Changing a minibinder against a DUF2267 protein from Chryseolinea

How can a small protein cover a surface that mixes oily side chains with charges of both signs? That is the problem posed by this largely helical site on a DUF2267 domain-containing protein from Chryseolinea. Burying nonpolar surface is generally favorable, but polar groups that lose their water need new partners.

Target sequence: MQNTSAQEEQAVKFFREIKNDLGANSTQKIVKLVRAVLSQLRKSLSHDQASLFIKKMPSIFQLLFVTNWRYEEKANTIEHLDELVESLYHQDKQSSGALFSSEVDALNSVIVVLRKLDKFFGIIGLNVLHYPLTQELKQAAVEDAA

Starting binder, 84 residues: MSKKELKKKVKEASKALKEFIDEPLEEYMKWLEDPESGSPVPKKPEFIVDIEDAPDFLIIRVKVPPPGSDEPTEYILIIKKEED

All structures and effects here are computed predictions, and none has been confirmed by experiment. Each variant is made from the current lead, the best design so far, and compared with it. Changes always refer to the binder, and target residues are marked as such.

Variant 1 makes S14Q and I79H. S14, in the first helix, hydrogen bonds to the backbone of target W69, while I79, in the third strand, packs against target H47 and W69. Should we expect a boost in binding?

Result: Yes, a boost is predicted, and both changes enter the current lead. Q14 hydrogen bonds to the backbone of target V66 and N68 and lies against target T67, N68 and W69. H79 keeps its predecessor's partners. Glutamine's longer reach may suit this loop, though either change could be responsible.

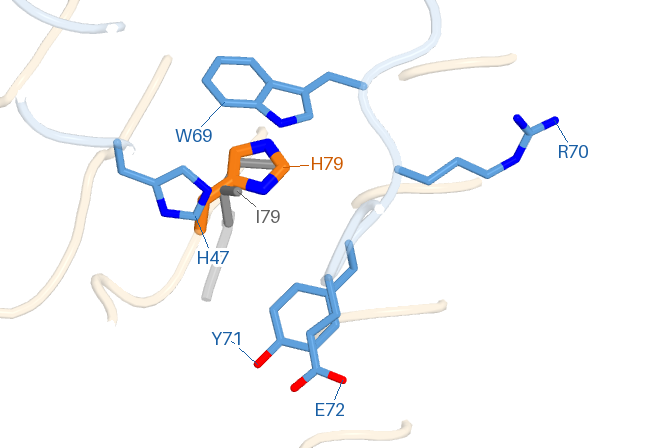
I79H beside target H47, W69, R70, Y71 and E72, with the old side chain gray, the new one orange and target residues blue. Throughout, dashed lines are the polar contacts of just the one model drawn; some don't hold up in repeat predictions, and the text doesn't count them.

Variant 2 makes K30R and L58A. K30, in the first helix, rests on target T27, and L58, in the second strand, on target H47 and W69. What is the binding outcome?

Result: A predicted reduction, so neither change is kept. Both new residues only graze those partners. Alanine probably leaves a gap beside the target's rings, although the arginine may contribute.

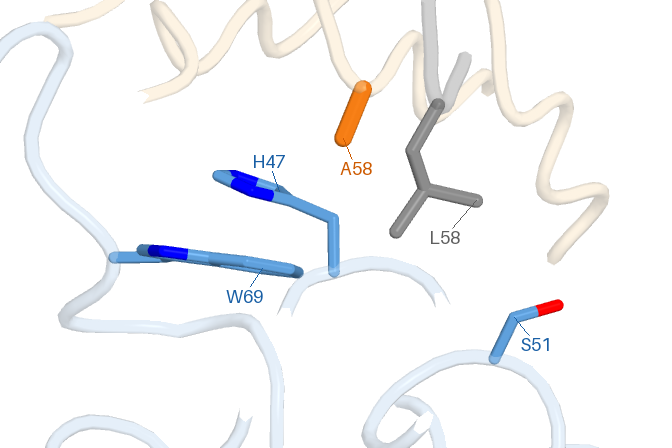
L58A with target H47, S51 and W69.

Variant 3 makes V10F and S37V. V10, in the first helix, packs against target R70 and Y71; S37, in a loop, has no lasting target contact. True or false: binding changes very little.

Result: False; predicted binding improves, and both changes join the current lead. F10 meets the same partners, and V37 still makes no consistent contact. A broad ring plausibly covers the arginine and tyrosine better than valine does, but its effect is not isolated.

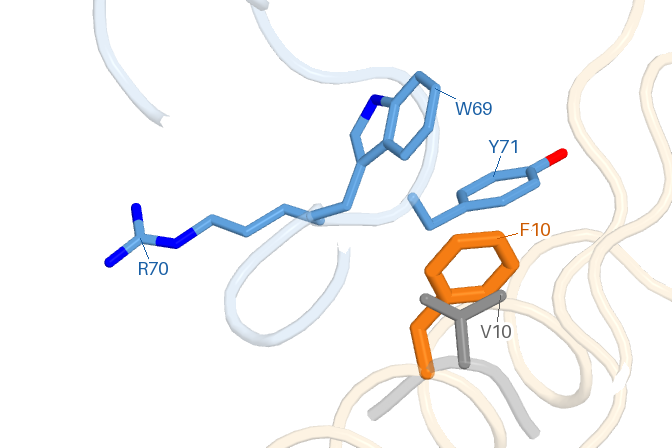
V10F with target W69, R70 and Y71.

Variant 4 makes K3E and K44P. K3, in the first helix, lies on target Y71 and forms a salt bridge with target E72. K44, in a loop, forms one with target E8. Is stronger binding likely?

Result: No, expect a large decline, and the current lead stays. E3 still touches target Y71 but puts a negative charge near target E72, while P44 touches target E8 without pairing with it. Losing charge pairs at both ends of the site is a likely cause.

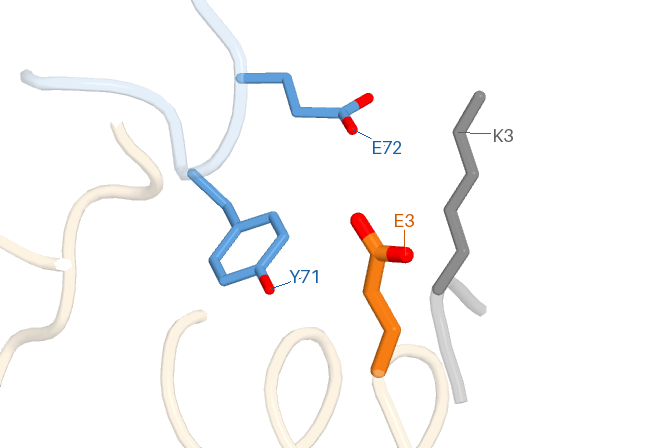
K3E with target Y71 and E72.

Variant 5 makes E33G and K44L. E33, in the first helix, pairs with target K19 and hydrogen bonds to target T27 and, through a backbone atom, R16. K44 pairs with target E8. What happens to binding?

Result: A reduction is predicted, and both changes are dropped. G33 hardly reaches target K19 or T27, and L44 merely brushes target I60. The missing salt bridges probably matter, and glycine may also loosen the helix.

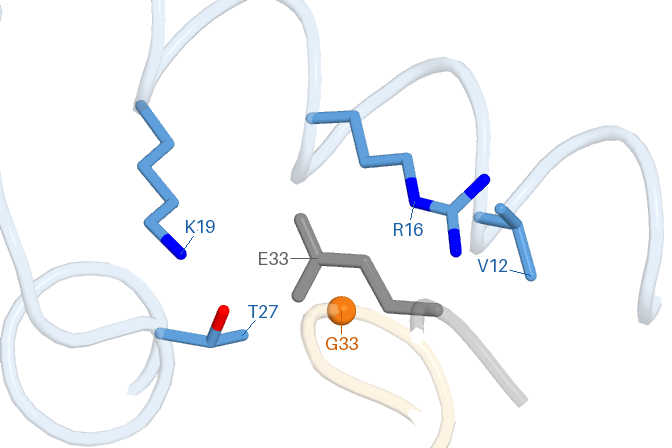
E33G with target V12, R16, K19 and T27.

Variant 6 makes K18D and F47I. K18, in the first helix, grazes target T67; F47, in a loop, packs against target S59, I60 and L63. True or false: binding stays much the same.

Result: False; modelled binding deteriorates, and the current lead stands. D18 gains a salt bridge to target R35 and a hydrogen bond to target T67, while I47 keeps the ring's partners. Isoleucine may fill that patch less well, and the distant bridge from binder D53 to target K55 disappears. New polar contacts do not guarantee a net gain.

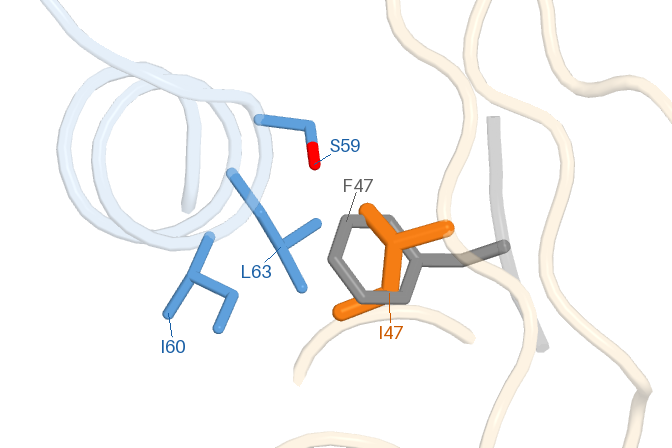
F47I with target S59, I60 and L63.

Variant 7 makes V49I and I51V in the first strand. V49 touches target Q62 and L63, and I51 touches target I54. Should we expect tighter binding?

Result: No, expect essentially no change, so the current lead is retained. I49 lies against target S59, Q62 and V66, and V51 still reaches target I54. These similar branched side chains seem interchangeable here, unless their effects cancel.

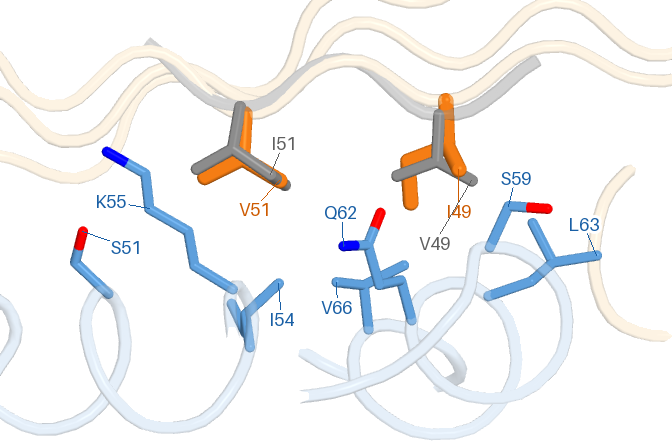
V49I and I51V with target S51, I54, K55, S59, Q62, L63 and V66.

Variant 8 makes F10L and K43R. F10 packs against target R70 and Y71, whereas K43, in a loop, has no regular target partner. How does binding respond?

Result: A large predicted reduction, and neither change is kept. L10 touches the same residues, and R43 also finds no regular partner. Suspicion falls on the lost ring, since leucine offers less flat surface, though an indirect effect of R43 remains possible.

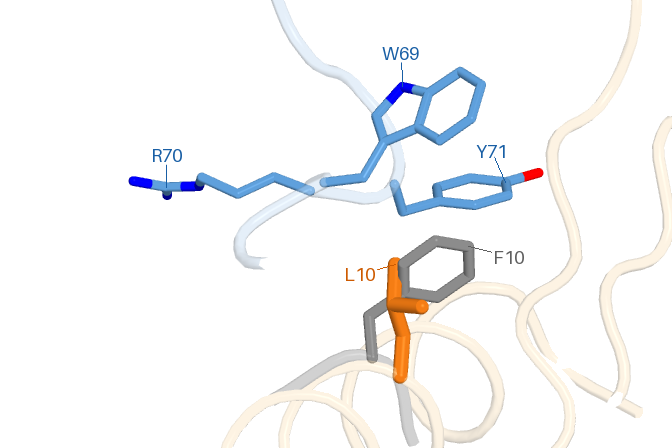
F10L with target W69, R70 and Y71.

Variant 9 makes D22G and P42A. D22, in the first helix, forms a salt bridge with target R35; P42, in a loop, makes no stable target contact. True or false: the effect on binding is minimal.

Result: False; predicted binding deteriorates sharply, and the pair is discarded. Neither new residue holds a contact, and nearby binder I21 and E26 lose their packing on target L64 and V31, respectively. The lost bridge may be responsible, as may added flexibility in both helix and loop.

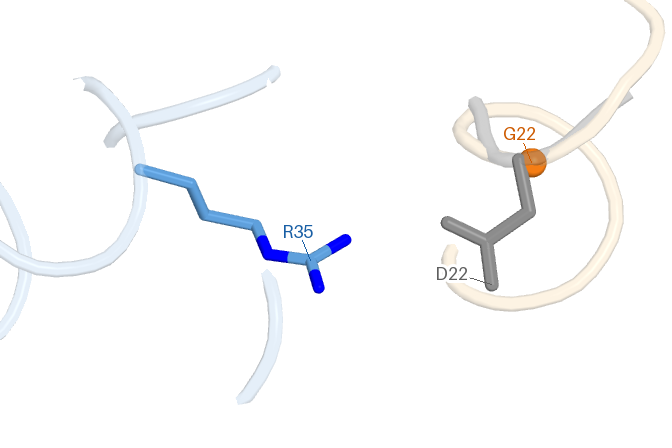
D22G with target R35.

Variant 10 makes E26T and L58N. E26, in the first helix, lies against target Q28 and V31, and L58 against target H47, S51 and W69. Is a boost in binding likely?

Result: No, a steep decline is predicted, leaving the current lead in place. T26 touches target T27 and Q28, while N58 loses target W69 and scarcely meets its other partners. As with alanine, position 58 seems to miss leucine's nonpolar bulk, although threonine may add to the cost.

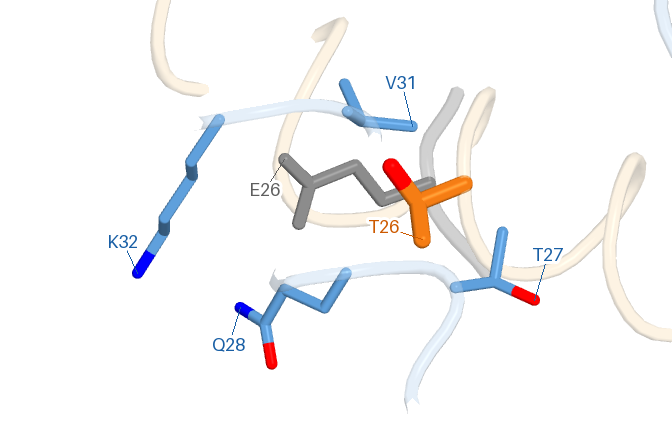
E26T with target T27, Q28, V31 and K32.

Variant 11 makes L77E and K80R in the third strand. L77 grazes target V66, and K80 makes a backbone hydrogen bond with target H47. What is the outcome for binding?

Result: A large computed reduction, so both are set aside. E77 just brushes target W69, and R80 keeps the hydrogen bond. The contacts do not explain the drop; a charge near nonpolar surface might disturb the interface or the binder's fold.

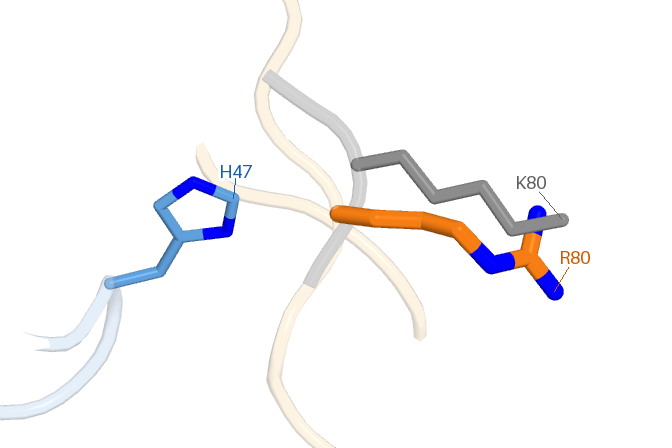
K80R with target H47.

Variant 12 makes L17T and K44N. L17, in the first helix, packs against target T67, and K44 pairs with target E8. True or false: binding hardly shifts.

Result: False; predicted binding deteriorates greatly, and the current lead remains. The variant cannot be placed reliably on the target, so its contacts are unknown. Reduced helix packing and the loss of lysine's charge are both plausible causes.

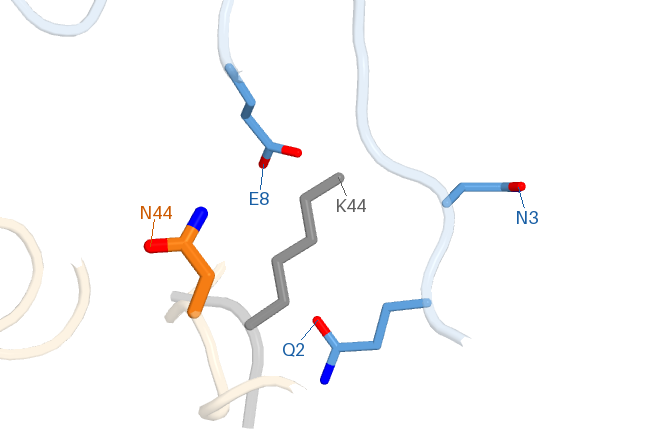
K44N with target Q2, N3 and E8, the variant overlaid on the earlier design's pose.

Variant 13 makes K7N and E26D in the first helix. K7 only skims target Y71, and E26 rests on target Q28 and V31. Should we expect binding to strengthen?

Result: No, expect about the same binding, and neither change is adopted. N7 packs against target Y71. D26 gives up target V31 but hydrogen bonds to target Q28, which may compensate for its shorter reach.

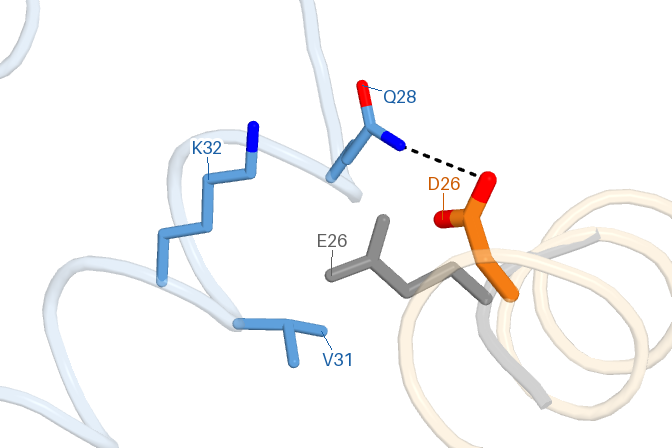
E26D with target Q28, V31 and K32.

Variant 14 makes Q14E and K18A. In the current lead, Q14 touches target N68 and hydrogen bonds to the backbone of target W69, while K18 grazes target T67. What becomes of binding?

Result: No meaningful shift is predicted, and the current lead stays. E14 still touches target N68 and trades the hydrogen bond for a salt bridge with target R70, perhaps an even exchange. A18 only brushes target R35, so position 18 remains peripheral.

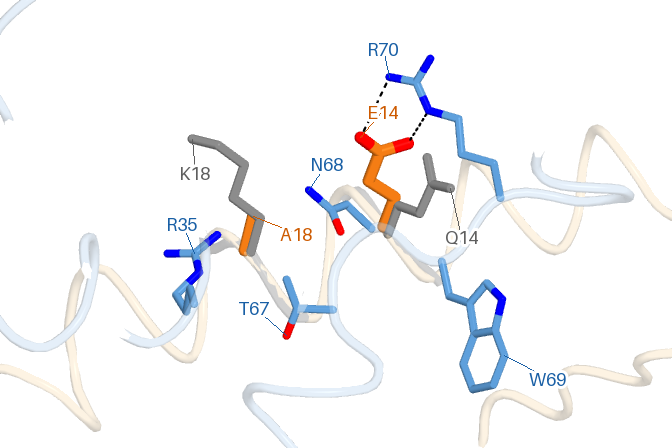
Q14E and K18A with target R35, T67, N68, W69 and R70.

Variant 15 makes F10L and K44R. F10 covers target R70 and Y71, and K44 pairs with target E8. True or false: binding is left nearly as it was.

Result: False; modelled binding deteriorates heavily, and neither change survives. L10 retains only target Y71. R44 touches target E8 but forms no salt bridge, suggesting that geometry matters as well as charge. Either loss could account for the decline.

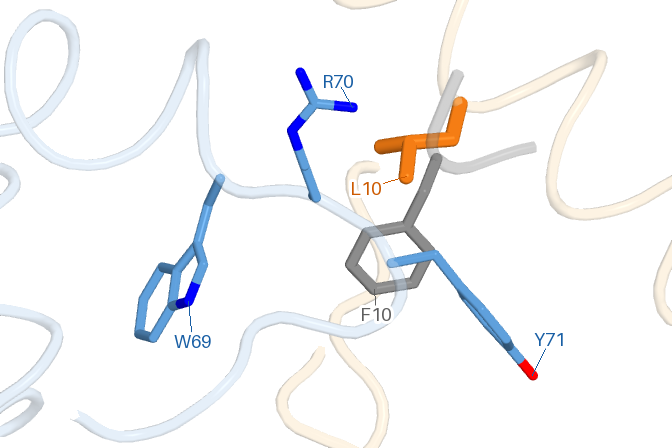
F10L with target W69, R70 and Y71.

Variant 16 makes K44L and V62I. K44 pairs with target E8; V62, in the second strand, lightly touches target L63 and V66. Can we expect better binding?

Result: No, a large decline is predicted, and the pair is dropped. The binder shifts position. L44 touches target E8 and I60, with a backbone hydrogen bond to the former, and I62 meets target L63, but binder F20 and I21 lose packing on the target's helix. Losing the bridge and adding bulk may together unseat the interface.

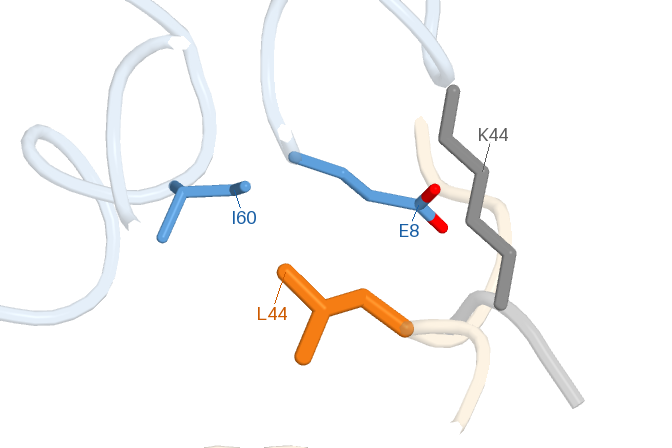
K44L with target E8 and I60, the old binder overlaid on the new pose.

Variant 17 makes F10L and I60V. F10 lies on target R70 and Y71, and binder I60, in the second strand, on target V66 and W69. What is the binding outcome?

Result: A large predicted reduction, so the current lead holds. L10 keeps both partners, while V60 loses target W69. Leucine at position 10 has now fared badly alongside three different changes, which strengthens the case for the ring without isolating it.

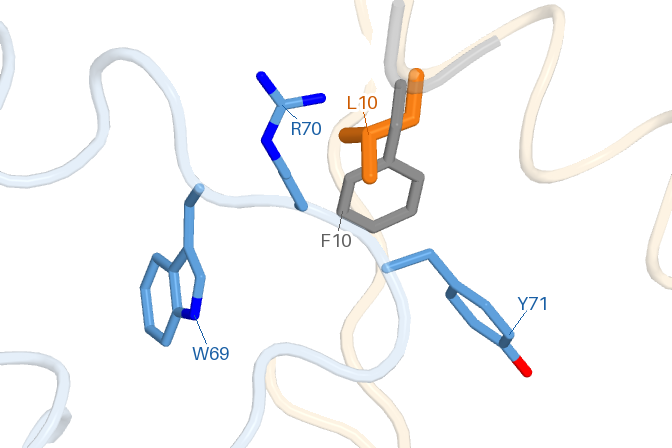
F10L with target W69, R70 and Y71.

The best design overall is variant 3, carrying V10F, S14Q, S37V and I79H. Its interface is modelled with confidence, and its predicted binding is far better than the starting binder's.

Final sequence: MSKKELKKKFKEAQKALKEFIDEPLEEYMKWLEDPEVGSPVPKKPEFIVDIEDAPDFLIIRVKVPPPGSDEPTEYILIHKKEED

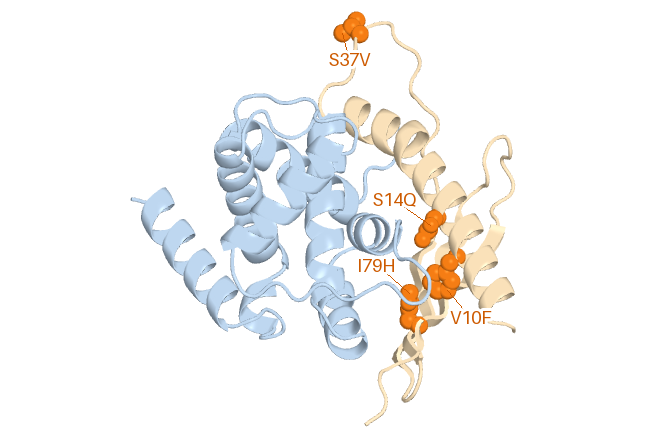
The whole final complex, with the target pale blue, the binder pale orange and side chains that differ from the start as orange spheres.

What does this target want from a binder? Since the changes come in pairs, each preference is an inference. The predictions favor close packing around the target's W69 to Y71 loop: an aromatic ring at binder position 10, glutamine or perhaps glutamate at 14, and full-sized nonpolar side chains such as L58 and I60, with H79 alongside. Binder F20, I21 and F47 cover the neighboring nonpolar helix around target L63.

The predictions also favor complementary charges spread across the site: binder K3 with target E72, D22 with target R35, E33 with target K19 and K44 with target E8. Every variant replacing K44 fares worse, even with arginine. Positions 7, 18, 26, 49 and 51 appear to accept some substitutions. The changes to avoid, on this computed evidence, are shrinking the main packing residues, breaking those salt bridges, putting glycine in the first helix and, less certainly, placing a charge at position 77.